Mutating a nanobody against an acyl carrier protein

The target is an acyl carrier protein from an unclassified Spiroplasma, or possibly one domain of it: MNILKELKTLIDTENIRVRVKNITPTTKFAESGIDSLDLVNLAMAIESKHGITIDDATLLSLKEKSVQDFIDVIEKQVAAKNK

The starting binder is a nanobody, numbered sequentially along its chain: QVQLQESGGGLVAAGGSLRLSCAASGNTSLIKIMGWYRQAPGKERELVASIFGSGRTSYADSVKGRFTISRDNAKNTVYLAMASLKPEDTAVYYCAARLRRGGGGGYTFGRGGIYWGQGTQVTVSS

A model of the two together, with the target as the first chain:
Amino acid sequence: MNILKELKTLIDTENIRVRVKNITPTTKFAESGIDSLDLVNLAMAIESKHGITIDDATLLSLKEKSVQDFIDVIEKQVAAKNK
Amino acid sequence: QVQLQESGGGLVAAGGSLRLSCAASGNTSLIKIMGWYRQAPGKERELVASIFGSGRTSYADSVKGRFTISRDNAKNTVYLAMASLKPEDTAVYYCAARLRRGGGGGYTFGRGGIYWGQGTQVTVSS
């Protein structure tokens, strides 16, 4: 499972405008040009693909955090679902 | 499918206030998040405030403390209260919504997965 790759693919296929050349794990969403409705869009796509749920409070907190933080949330939820 | 209709824009002096409304119709129970965007001439459309179906809110730094987004669930209406308006707040303001996905393991979006109103002009004179 490669959430970074999935995220980069979704940014491309959803035509999300970004202000950075490359999205990396250290990229902060606030600096990337990805706004809250875009972040929710990305999260919902990943939720649907992996059959997980990310609550609104967590999504809101991620807008001020890094791509790695988003990946960590997803991987934790996927691990919890699979138990 | 939802439809969004903005109202409440107009001309106001600097320091003044306006309240924008966005009435939603259609499958409104599916709305995950709504937001207010604005676009000034020659600039990119930018998100200024958002509200989840749960009631949680978020703001752009440029409007924090001056703008308040709120929701009346009974009327399926989202409001943007704008106070201490500045000439740089002049823009067309758009209401937007994203819906919850259905169940299953897939998704369908593009830019067409966001629903937009037609926009309402706010002009702040110096």

The target site is mostly helical. It mixes hydrophobic L37, V40, M44, L59 and L60 with acidic E14, D38 and D56, polar N41 and basic K63, while D35 sits in a loop. Every structure and binding effect here is a computer model's judgment, not a measurement. Each design is compared with the working design, the best so far. Mutated residues are always the binder's.

Problem: What do T108->Y and I114->K do in CDR3? T108 has no steady contact, and I114 grazes target L37.

Solution: Predicted affinity rises, and this becomes the working design. K114 forms a salt bridge with target D38, while Y108 makes no lasting contact. The new charge pair is the likelier cause, though the mutations come together.

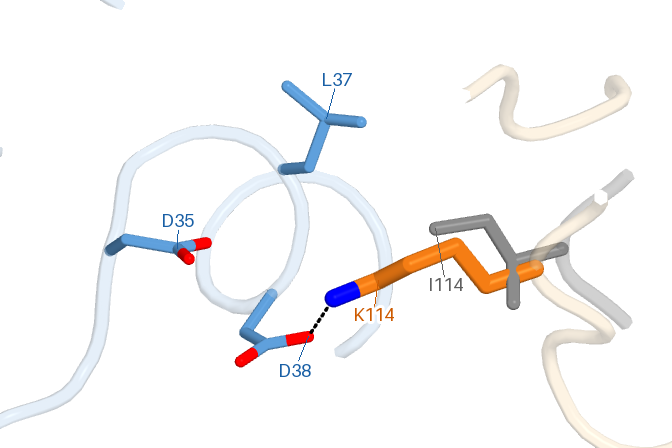
I114->K near target D35, L37 and D38, with the old side chain gray, the new one orange and target residues blue. In every panel, a dashed line is a polar contact in that particular model; the text goes by what most predictions agree on, which may be fewer bonds.

Problem: What about R98->K with K114->I? R98, in CDR3, lies against target L37 and N41 and hydrogen-bonds to the L37 backbone. Both R98 and K114 pair with target D38.

Solution: Predicted affinity falls sharply. K98 shifts to target N41 and M44, I114 rests on L37, and binder R101 loses a hydrogen bond to N41. Leaving the D38 carboxylate without either salt bridge probably contributes.

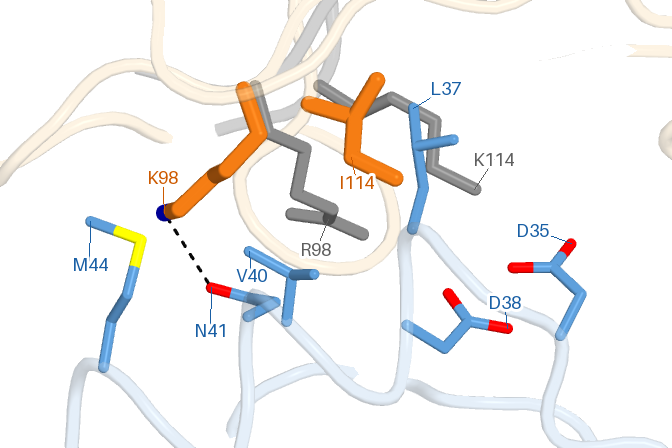
R98->K and K114->I near target L37, D38, N41 and M44.

Problem: How does G35->I in CDR1 fare with F52->Q in CDR2? G35 brushes target L37, and F52 covers target V40, D56, L59 and L60.

Solution: The pair is computed to be strongly unfavorable, and the model cannot place the binder reliably. Glutamine may be too polar for this largely hydrophobic patch, or isoleucine may crowd the space glycine leaves.

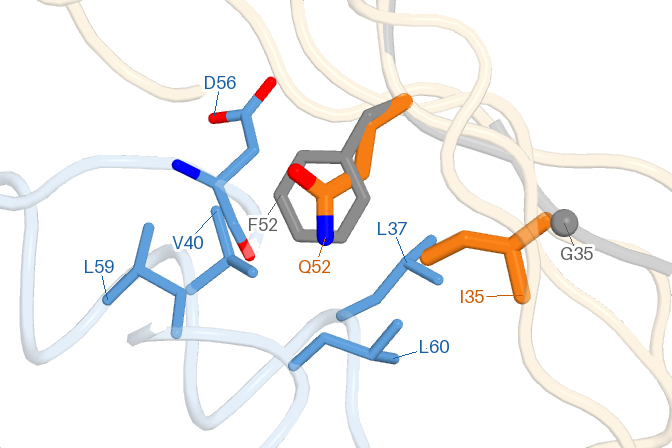
F52->Q and G35->I laid onto the earlier pose, near target L37, V40, L59 and L60.

Problem: What follows from R56->H in CDR2 and R111->T in CDR3? R56 lies along target D56 and A57, and R111 skims target T13, E14 and N41.

Solution: The swap is predicted to be harmless, with no real gain, so the working design stays. H56 keeps the contact with target A57, and T111 has no steady partner. Neither arginine holds a salt bridge in the working design, which may make them dispensable.

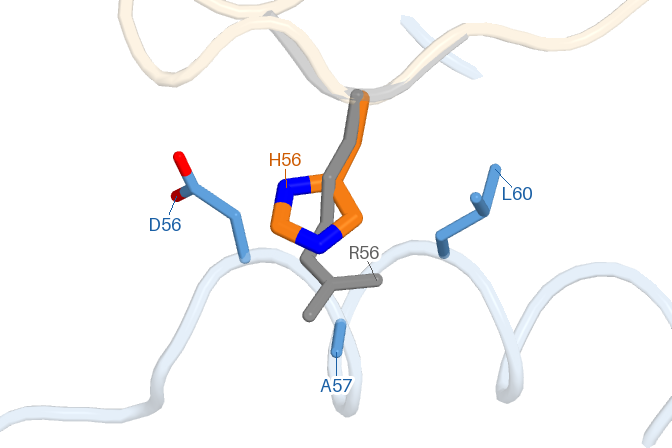
R56->H near target D56, A57 and L60.

Problem: What happens with R98->F and R101->E in CDR3? R98 engages target L37, D38 and N41. R101 pairs with target E14, hydrogen-bonds to N41 and lies across M44 and A45.

Solution: This is predicted to destabilize the complex severely, leaving no trustworthy pose. Removing both positive charges and adding a negative one plausibly suits this acidic surface poorly.

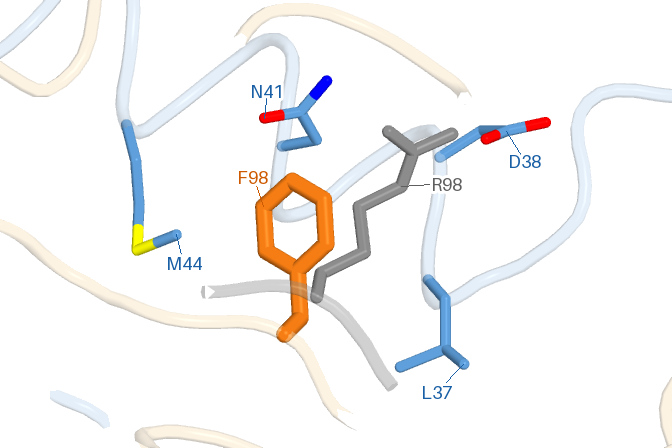
R98->F near target L37, D38, N41 and M44.

Problem: What is the effect of S54->T in CDR2 and L99->N in CDR3? S54 hydrogen-bonds to target D56, and L99 just reaches target M44.

Solution: Predicted affinity decreases. T54 keeps the hydrogen bond and N99 still grazes target M44, so the contacts do not explain the loss.

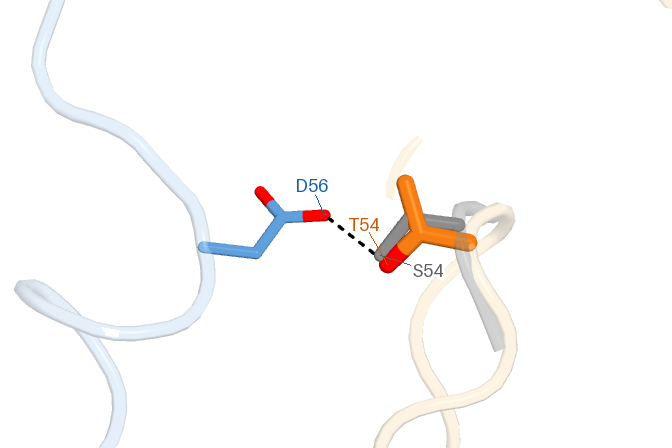
S54->T beside target D56.

Problem: Where do F52->W and S58->A in CDR2 lead? F52 sits on the patch around target V40 and L59, and S58 hydrogen-bonds to target K63.

Solution: The combination is predicted to be very harmful. The binder adopts a different pose, with W52 on target N41, M44 and A45 and A58 only loosely engaged. The larger ring may not fit the original patch, and alanine cannot supply serine's side-chain hydrogen bond.

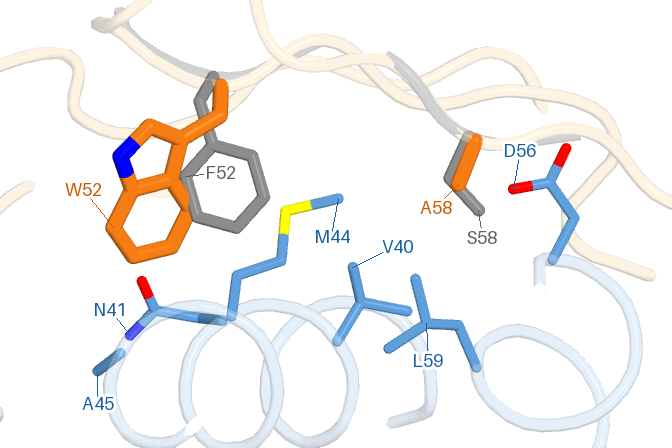
F52->W and S58->A, with the old binder laid onto the new pose, near target V40, N41, M44 and A45.

Problem: What about T57->S in CDR2 with R98->Q? T57 grazes target L60. R98 contacts target L37 and N41 and pairs with D38.

Solution: The change is computed to be favorable and enters the working design. Q98 lies against target L37, N41 and M44 and hydrogen-bonds to N41. S57 still grazes target L60, and binder S58 touches target K63 without its former hydrogen bond. A neutral amide may suit this partly hydrophobic spot, especially with binder K114 available to balance target D38.

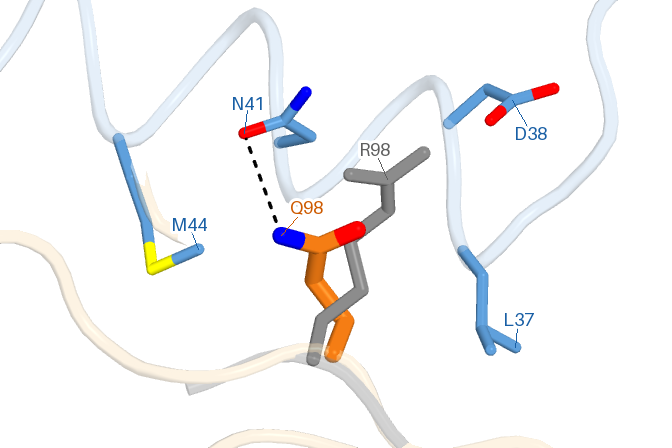
R98->Q near target L37, D38, N41 and M44.

Problem: How do Y59->L in CDR2 and Q98->N fare? Y59 makes a backbone hydrogen bond with target K63, and Q98 spans target L37, N41 and M44.

Solution: Predicted affinity falls. N98 hydrogen-bonds to the target L37 backbone but gives up glutamine's other contacts, perhaps because it is a carbon shorter. Binder L59 and S58 also lose hold of target K63, so either mutation could be responsible.

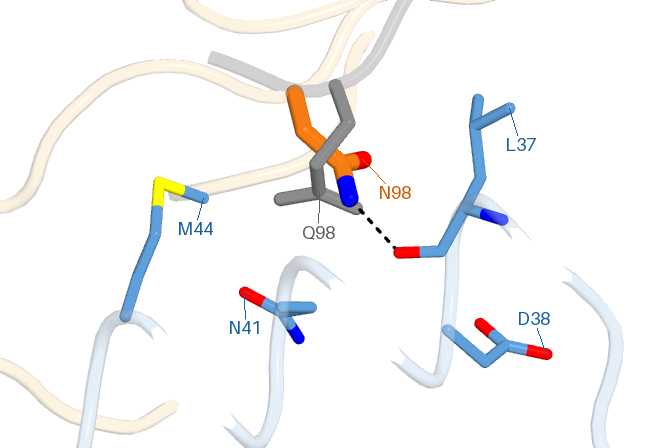
Q98->N near target L37, D38, N41 and M44.

Problem: What do S57->T and Q98->K bring? S57 lightly meets target L60. Q98 touches target L37 and M44 and hydrogen-bonds to N41.

Solution: They are computed to be highly unfavorable, although binder S58 regains its hydrogen bond to target K63. T57 still grazes target L60. K98 touches target L37 and N41 but loses the hydrogen bond and the M44 contact. Unlike the original arginine, it forms no salt bridge with target D38, so its charge may be shielded from water without compensation.

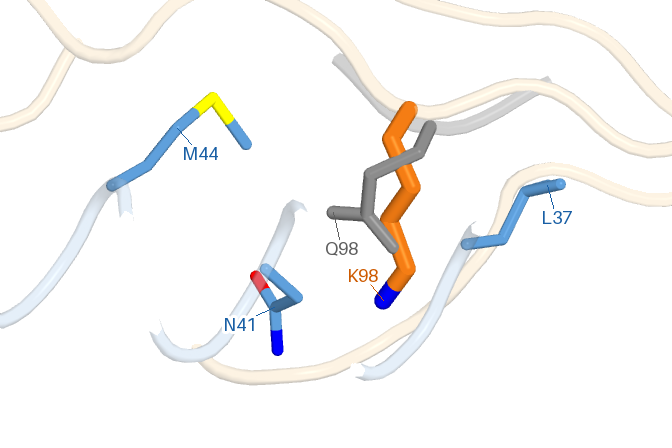
Q98->K near target L37, N41 and M44.

Problem: What happens with G53->S and R56->L in CDR2? G53 has no steady partner, and R56 rests against target D56 and A57.

Solution: The pair is predicted to stabilize the complex and is carried forward. L56 keeps those contacts and adds target L60, which binder F52 and S58 release; S58 also leaves target K63. Leucine against leucine is a plausible hydrophobic gain, though S53, still without a partner, might help by restricting the loop.

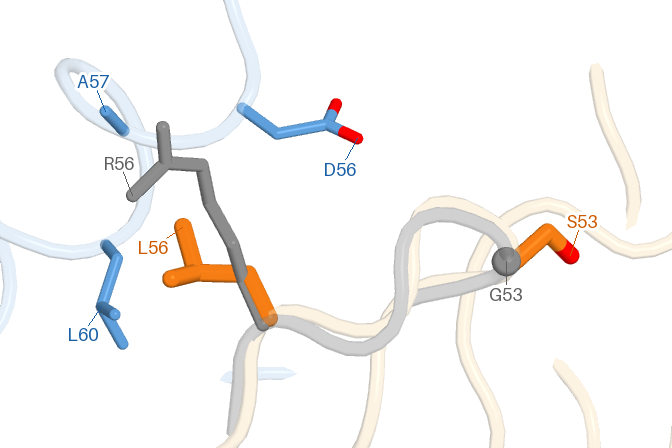
R56->L and G53->S near target D56, A57 and L60.

Problem: What about S54->H with L56->Q? S54 hydrogen-bonds to target D56, and binder L56 covers target D56, A57 and L60.

Solution: A decrease in affinity is predicted. H54 preserves the hydrogen bond, while Q56 retains only target L60. Poorer coverage of this helix is one possible cause, and histidine's bulk is another.

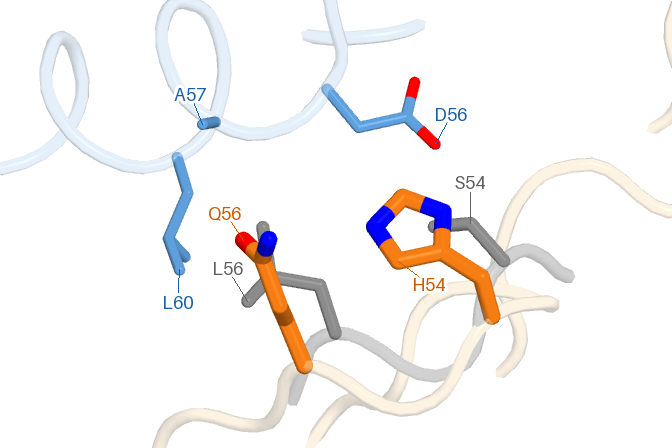
L56->Q and S54->H near target D56, A57 and L60.

Problem: What results from R101->G and K114->I? R101 reaches target E14, N41, M44 and A45, and K114 pairs with target D38.

Solution: Predicted affinity falls steeply. G101 has no lasting contact, I114 settles on target L37, and binder Q98 loses its L37 contact and N41 hydrogen bond. The salt bridges to target E14 and D38 vanish together, which likely explains much of the drop.

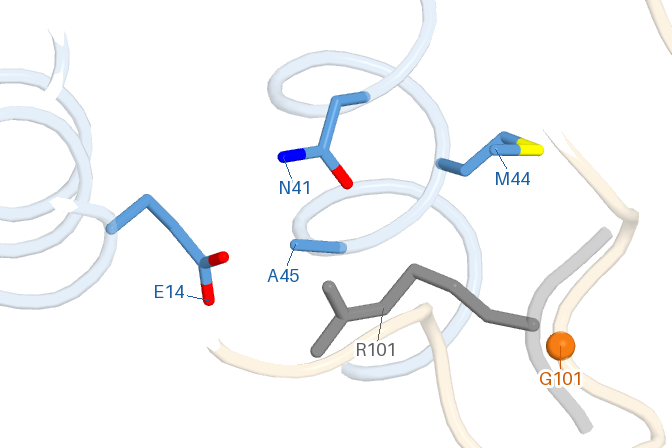
R101->G near target E14, N41, M44 and A45.

Problem: And K32->Y in CDR1 with R101->G? K32 lies over target V40 and M44 and pairs with D56, while R101 bridges to target E14.

Solution: This is predicted to destabilize the complex greatly. Y32 keeps lysine's partners but trades the salt bridge for a hydrogen bond, and G101 is again disengaged. A new salt bridge between binder R100 and target E47 does not make up the difference. Both glycine variants implicate R101, though neither isolates it.

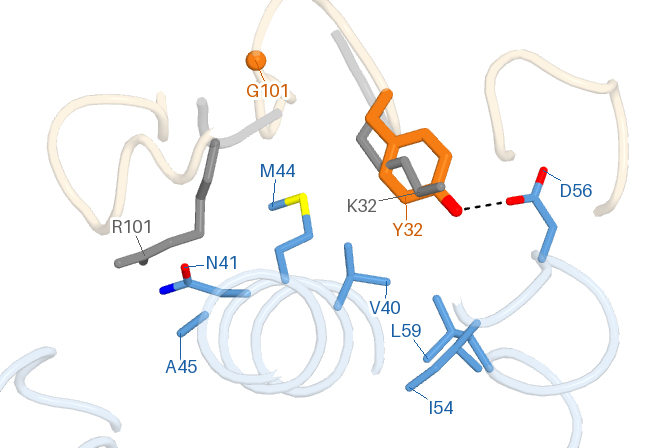
K32->Y and R101->G near target V40, N41, M44 and D56.

Problem: What do S50->Y in CDR2 and G104->L in CDR3 do? S50 skims target S36 and L37, and G104 has no steady contact.

Solution: They are predicted to be harmful. Y50 presses against target S36 and L37, but binder K32 and I33 both lose target V40, suggesting that the ring nudges CDR1 away. L104 finds no stable partner.

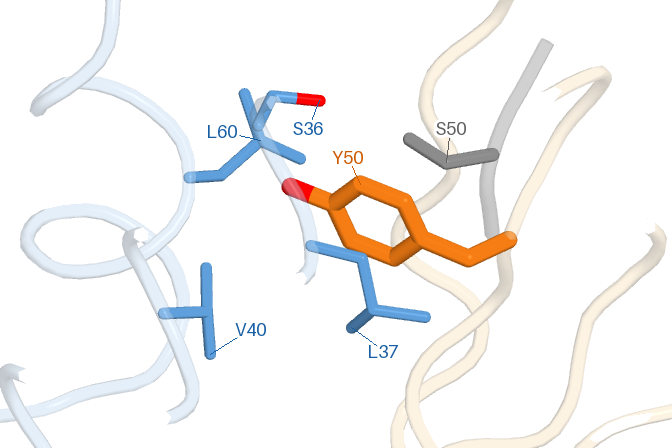
S50->Y near target S36, L37, V40 and L60.

Problem: How does I33->M in CDR1 fare with Q98->E? I33 touches target L37 and V40, and Q98 hydrogen-bonds to target N41 beside L37 and M44.

Solution: Predicted affinity decreases. M33 adds target S36, but E98 loses the hydrogen bond and the M44 contact and brings a negative charge near target D38. Repulsion is a likely contributor.

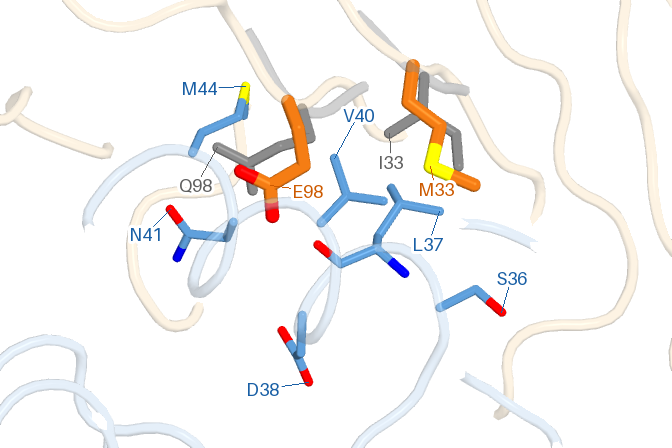
Q98->E and I33->M near target L37, D38, V40 and N41.

The best design overall carries G53->S, R56->L, T57->S, R98->Q, T108->Y and I114->K. Its interface is modelled confidently, and its predicted affinity is far above the start's: QVQLQESGGGLVAAGGSLRLSCAASGNTSLIKIMGWYRQAPGKERELVASIFSSGLSSYADSVKGRFTISRDNAKNTVYLAMASLKPEDTAVYYCAAQLRRGGGGGYYFGRGGKYWGQGTQVTVSS

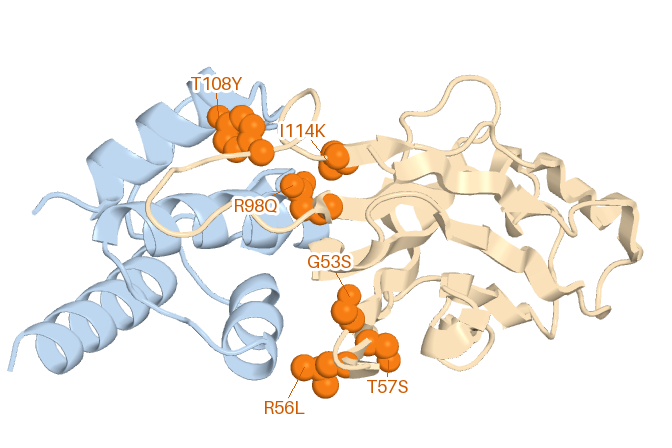
The final complex, target pale blue and binder pale orange, with side chains that differ from the start as orange spheres.

Because the mutations come in pairs, the lessons for single positions are inferences. The predictions favor positive side chains that reach the target's acids: binder K32 for D56, R101 for E14 and K114 for D38. Between these charges they favor close hydrophobic cover, with binder I33 on target L37 and V40, F52 on V40 and L59, and L56 on A57 and L60. At binder position 98 they favor glutamine, a neutral amide long enough to touch target M44 while hydrogen-bonding to N41. Binder S54 bonds to target D56, and framework residues Y37 and L47, never varied, sit against target D35 and L37.

The predictions argue against giving up the salt bridges of the final interface, placing an acid near target D38, or putting lysine at binder position 98. They also discourage extra bulk at binder positions 35, 50, 52 and 54, and polar replacements for F52.